The starting design is a 68-residue minibinder with three helices, set against a TsaA-like domain-containing protein from Dethiosulfovibrio.

Target: MRKKHEIEPLGVIKSPYKTKEEIPRQGHFKPEVEAVAVLDEKWREGMKGLELCDRLVFLFLFDRSEGAKLTANAHWLDGEKGVFATRSPNRPNGIGMTEVEVISVEGLEIRFRGPDMLDGTPLVDIKPVVDTGRSNG

Starting design: QEFTAEDEFFLFDHIDQLEEALKRKLSPELKATVADQLQKMQNYFAKNPVPEEAREQVAKAMKALEAQ

Co-folded model of the target and the binder:
């Protein structure tokens, strides 16, 4: 039995998507759609240097998920898929991941393109996109 | 059984996974797996109503597989 850990969100994402039905299907980003990540004041110093980044990876919480399901039916296979082979929000710990295009970084706000999460989604981490010479997809 | 919104999500999620895999040259073993899954999807589509986009994406994926 592993020890549980707590995560404190950095802030929230304000997106135009109010319902899951409004979110584009995977791989079909709407390049004109913008959103804003708003960080809490206590994290301000962690934003230093983000102005150099044109792309970021956002880690966020599926806080409106109905809980983890380890498998999903794949009727077209007469079988199941494991949740880790999917992008389902109904996953252990509910962590989502999206690569976004940075429009601007001003104050505690990161304006970006490529949201795929609901309005009010908790932001938990930000990482720069790094090409290690092995990662291409 | 009824084709639900949840089924639609996972079908497209699975199709996207196969399309992503096909962006690279596949080993013979993985190529056979992808071919089997695409064929199973087509067999399912012949018996069940699904969004037309799913049919189009699977057909495109099958052509991409043949080009390898």
């Amino acid at each position: 039995m592993r020890k549980k850990h707590e995560i404190e969100p950095l802030g929230v994402i304000k997106s135009p998507y109010k319902t899951k039905e409004e979110i584009p299907r995977q791989g079909h980003f709407k390049p004109e759609v913008e959103a804003v990540a708003v960080l809490d004041e206590k994290w301000r110093e962690g934003m230093k240097g983000l102005e150099l980044c044109d792309r970021l990876v956002f880690l966020f919480l599926f806080d409106r998920s109905e809980g983890a399901k380890l498998t999903a039916n794949a009727h077209w296979l007469d079988g199941e898929k494991g949740v880790f082979a999917t992008r389902s929000p109904n996953r252990p710990n509910g962590i989502g991941m999206t690569e976004v295009e940075v429009i601007s970084v001003e104050g505690l706000e990161i304006r970006f393109r490529g949201p795929d999460m609901l309005d009010g989604t908790p932001l938990v981490d930000i990482k720069p996109v790094v090409d290690t010479g092995r990662s291409n997809g | 059984q009824e084709f639900t919104a949840e089924d639609e999500f996972f079908l497209f999620d699975h199709i996207d996974q196969l399309e992503e895999a096909l962006k690279r040259k596949l080993s013979p073993e993985l190529k056979a797996t992808v071919a089997d899954q695409l064929q199973k999807m087509q067999n399912y589509f012949a018996k069940n109503p699904v969004p037309e986009e799913a049919r189009e994406q699977v057909a495109k994926a099958m052509k991409a597989l043949e080009a390898q």

Helix 1 lies across a site made mostly of target loops, with acidic side chains meeting R25, K69 and R87 and hydrophobic ones resting against W76 and T86 to S88. Helix 2 covers the target's H75 to L77, while helix 3 reaches its R25 and H28. All structures and outcomes here are computed rather than measured, so real binding may differ. Each round makes replacements in the baseline, the best binder so far.

## Round 1

With H14N+Y44F, the design ranks far lower. In the baseline, H14 on helix 1 hydrogen-bonds to target W76 and touches L77 and K81, while Y44 on helix 2 leans on target H75 and W76. The variant cannot be placed reliably, leaving each replacement's part unclear.

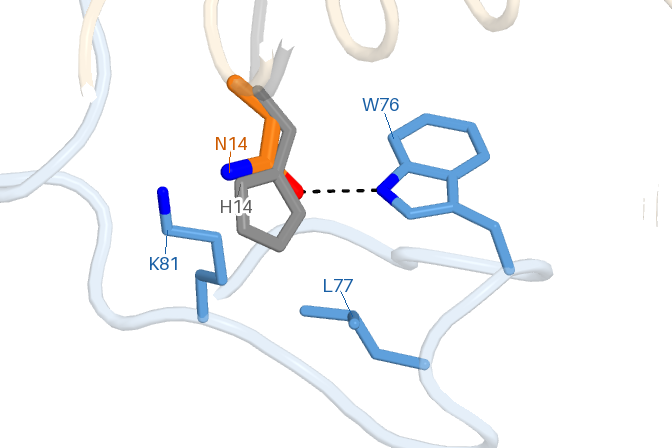
H14N beside target W76, L77 and K81, with the old side chain gray, the new one orange and target residues blue. Throughout, dashed lines are the polar contacts of just the one model drawn; the text follows the consensus of the predictions, so the two can differ.

## Round 2

F10N+L11Y is far inferior by the score. On helix 1, F10 nestles among target A72, W76, T86 and S88, and binder L11 also meets W76. Lost hydrophobic contact or crowding by tyrosine could be responsible, but the new pose is too uncertain to tell.

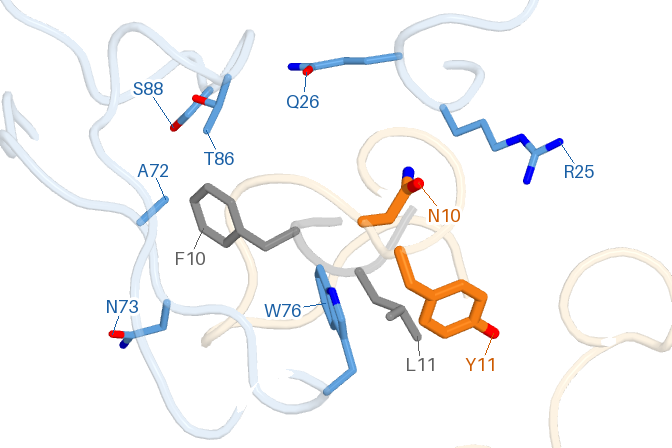
F10N+L11Y, with target residues including A72, W76, T86 and S88.

## Round 3

F10N+H14D ranks higher and becomes the baseline. Binder N10 still touches target W76 and hydrogen-bonds to the N73 backbone. Binder D14 keeps histidine's hydrogen bond to target W76 and adds a salt bridge with K81, plausibly offsetting the lost phenyl ring. Evidently F10N can be tolerated, depending on its partner.

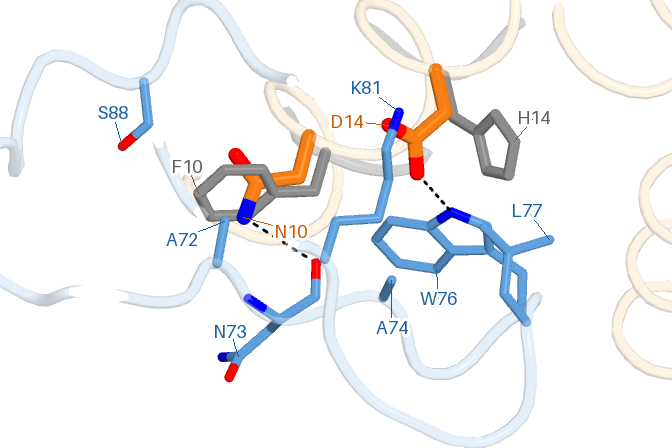
F10N+H14D near target N73, W76 and K81.

## Round 4

Under E8A+F12V, the modelled interface deteriorates sharply. Both original helix 1 residues engage target R25, E8 through a salt bridge and F12 through packing. No dependable pose emerges, perhaps because the smaller side chains give up both holds on that arginine.

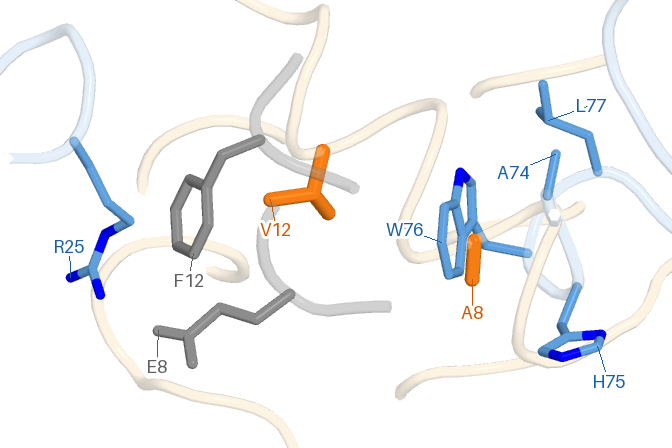
E8A+F12V laid onto the baseline pose, with target R25, H75 and W76.

## Round 5

F3L+N10D+D14A+L30R is predicted to destabilize the complex. Binder A14 touches target W76 but cannot keep the hydrogen bond or the K81 salt bridge. Binder L3 and D10 only graze the target, and position 30 makes no lasting contact. New hydrogen bonds from binder E6 and D7 apparently fail to compensate.

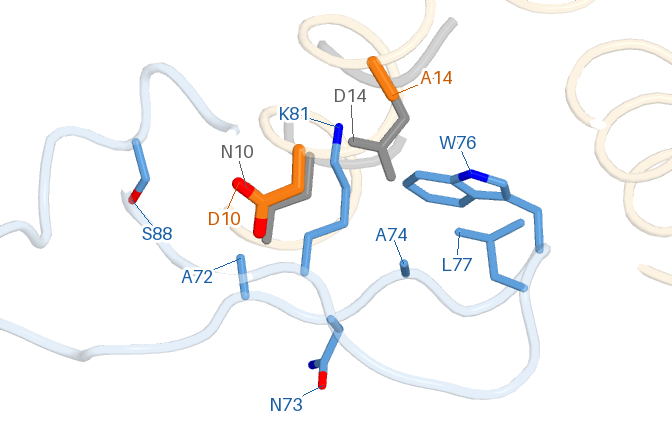
N10D+D14A near target N73, W76 and K81.

## Round 6

D13Y+Y44K ranks far lower. Binder D13 grips target R87 by both a salt bridge and a backbone hydrogen bond, and tyrosine lacks the charge to do the same. The binder also loses its ring against target H75 and W76. With no trustworthy pose, either loss could matter.

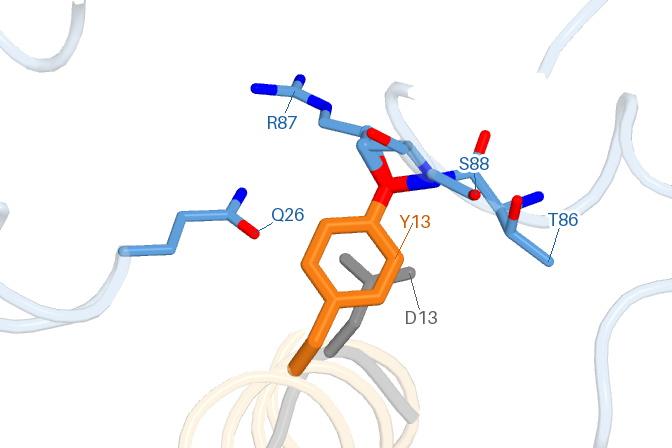
D13Y with target Q26, T86, R87 and S88.

## Round 7

By the score, E8F+E53K is much inferior. Binder E8 pairs with target R25, which E53 on helix 3 only brushes in this baseline. Removing two acids and adding a lysine near an arginine is probably unfavorable, although the variant's placement is unresolved.

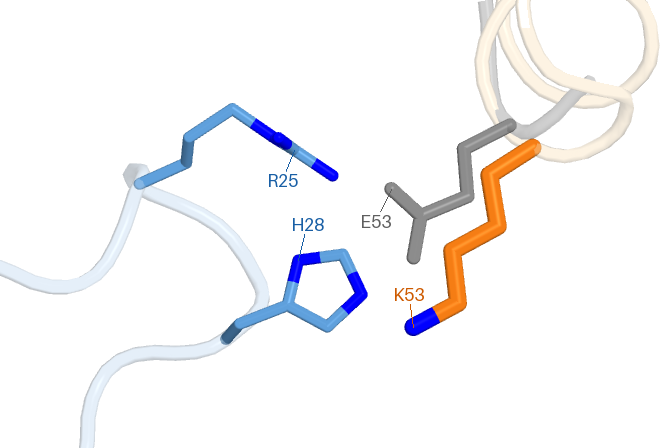
E53K laid onto the baseline pose, with target R25 and H28.

## Round 8

The modelled interface deteriorates with E6L+F12N+Q17L+E53M. The leucines forfeit a salt bridge to target K69 and hydrogen bonds to K81 and the A85 backbone. Binder N12 still rests on target R25 and M53 skims it, but binder E8 loses its salt bridge there. The thinner polar network may explain the decline.

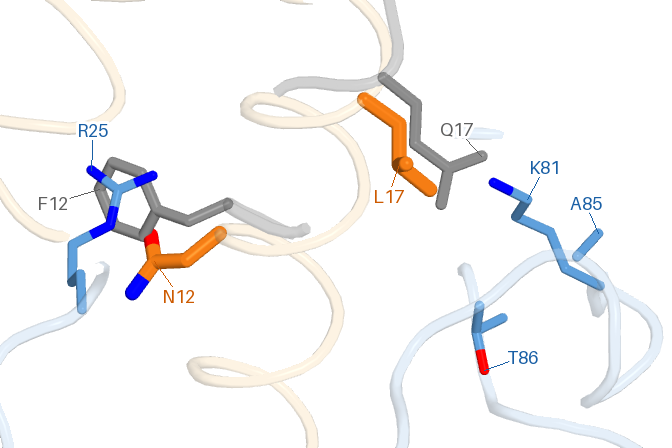
F12N+Q17L with target R25, K81, A85 and T86.

## Round 9

K40Y+Y44V is predicted to destabilize the complex greatly. On helix 2, position 40 extends its reach from target L77 to W76 and D78, while position 44 keeps W76 but loses H75. Valine may be too short, though these contacts hardly explain so large a drop.

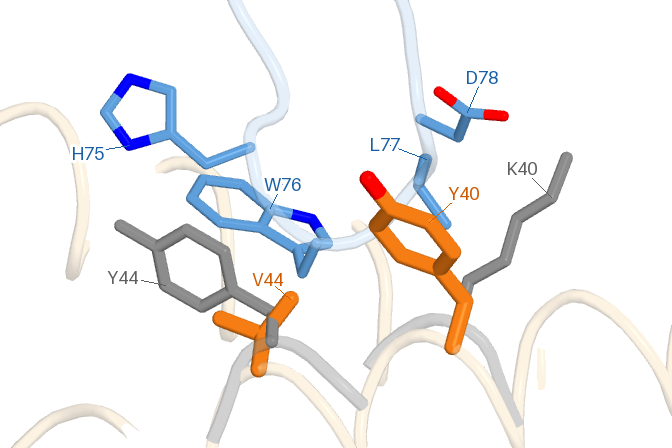
K40Y+Y44V beside target H75, W76, L77 and D78.

## Round 10

D7N+Q17K ranks far below the baseline. On helix 1, D7 lies against target W76, and binder Q17 hydrogen-bonds to target K81 and A85. A lysine facing K81 might be repelled, but there is no reliable pose to check this against.

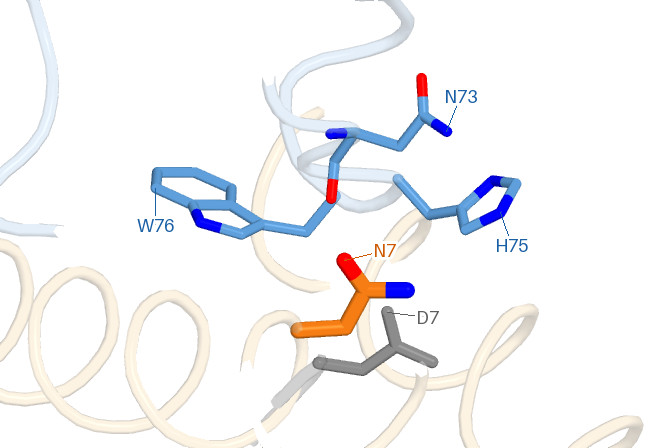
D7N with target N73, H75 and W76.

## Round 11

A21Q+Q57M is superior by the score and is carried forward. Neither position, on helices 1 and 3 respectively, holds a consistent target contact before or after, and binder Q17 loses its hydrogen bond to target K81. The contacts do not explain this gain.

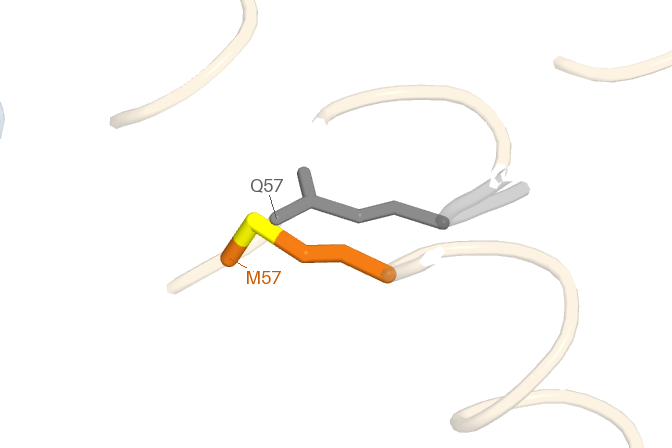
Q57M, with no target residue near enough to draw.

## Round 12

With F9D+D14E, the modelled interface deteriorates severely. On helix 1, position 9 trades packing against target R87, S88 and P89 for a salt bridge with target K20. The longer binder E14 keeps the hydrogen bond to target W76 but loses the K81 salt bridge, suggesting that reach matters as well as charge.

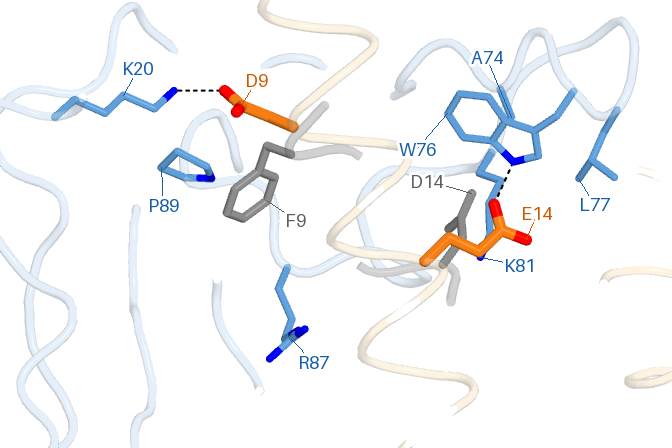
F9D+D14E near target K20, W76, K81, R87 and P89.

## Round 13

D13K+D14N+Q37Y+M41K ranks much lower. It removes the binder's acids facing target R87 and K81, and alters the helix 2 residues covering target W76 and L77. Lysine seems ill suited beside either an arginine or a hydrophobic patch, but the prediction settles on no convincing arrangement.

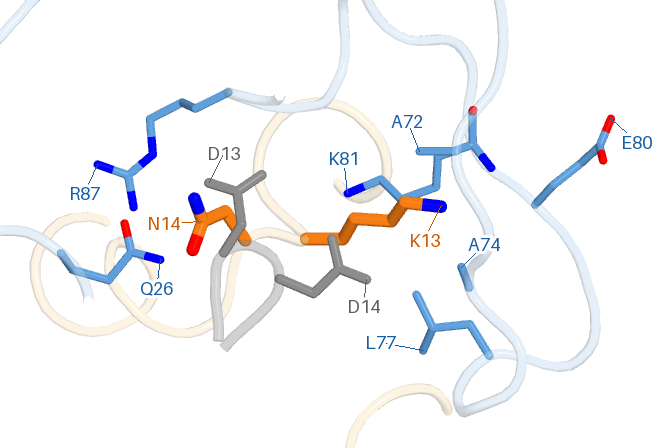
D13K+D14N laid onto the baseline pose, with target residues including L77, K81 and R87.

## Round 14

E6R+N10L+L11I+Y44K is predicted to destabilize the complex strongly. Binder R6 puts a positive charge beside target K69, turning a salt bridge into likely repulsion. The other contacts look milder: binder L10 and I11 retain target W76, L10 adds T86, and binder K44 keeps its packing while pairing with target D78. The charge clash is a plausible cause, but is not tested alone.

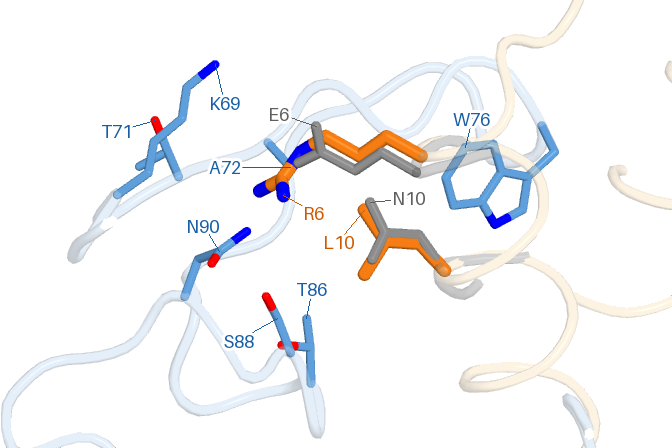
E6R+N10L near target K69, W76, T86 and N90.

## Round 15

With E2P+F3L+N10L+K25P, the modelled interface improves, giving a new baseline. Where the previous baseline's N10 touches only target W76, L10 fits against A72, N73, W76 and T86. Binder E6 gains a hydrogen bond to target N90, while binder L3 largely lets go of W76. The prolines make no persistent target contact but may stiffen the binder's loops, so leucine's fuller packing cannot take sole credit.

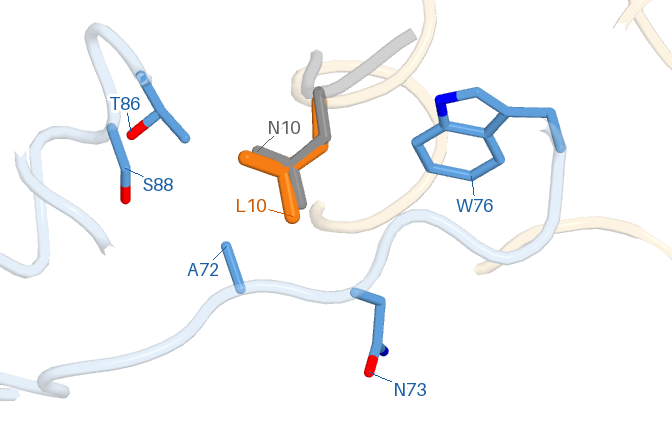
N10L among target A72, N73, W76, T86 and S88.

## Round 16

D14N+Y44S is far inferior by the score. Binder N14 loses both the hydrogen bond to target W76 and the salt bridge with K81, and contacts with target N73 and N90 also fall away. Binder S44 keeps its packing and adds hydrogen bonds to target H75, so suspicion falls more on the missing aspartate, without proof.

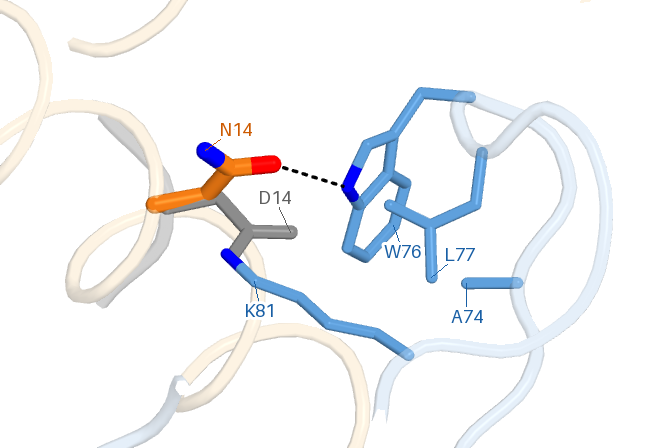
D14N with target A74, W76, L77 and K81.

## The resulting design

The best design comes from round 15 and ranks far above the start, differing from it by E2P+F3L+F10L+H14D+A21Q+K25P+Q57M.

Final design: QPLTAEDEFLLFDDIDQLEEQLKRPLSPELKATVADQLQKMQNYFAKNPVPEEAREMVAKAMKALEAQ

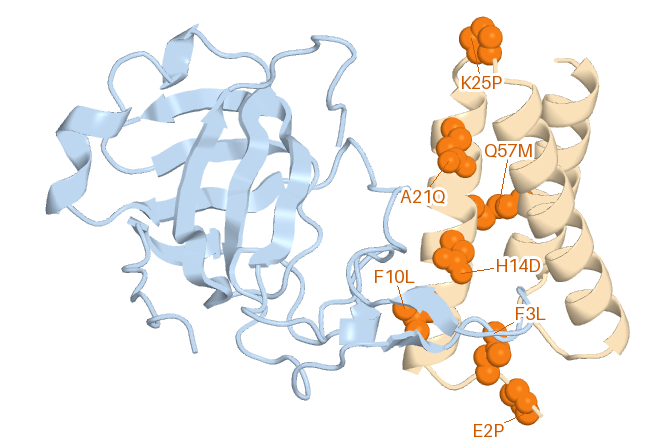
The final complex, with the target pale blue, the binder pale orange and side chains that differ from the start as orange spheres.

The predictions favor an acidic helix 1 matched to the target's positive charges: binder E6 facing K69, D13 and D16 facing R87, and a short aspartate at 14 linking W76 and K81. Alongside these, they favor hydrophobic side chains, with binder F9 on target R87 to P89, F12 on R25, and L10 and L11 on W76, although position 10 also accepts asparagine. From helix 2, M41 and an aromatic Y44 cover the target's H75 to L77 loop, while binder Q17 and E53 supply polar links to target A85 and R25.

Because the replacements come in groups, these preferences remain inferences. The predictions argue against putting positive charges opposite the target's lysines and arginines, neutralizing or lengthening binder D14, and giving up the binder's rings at 9, 12 and 44.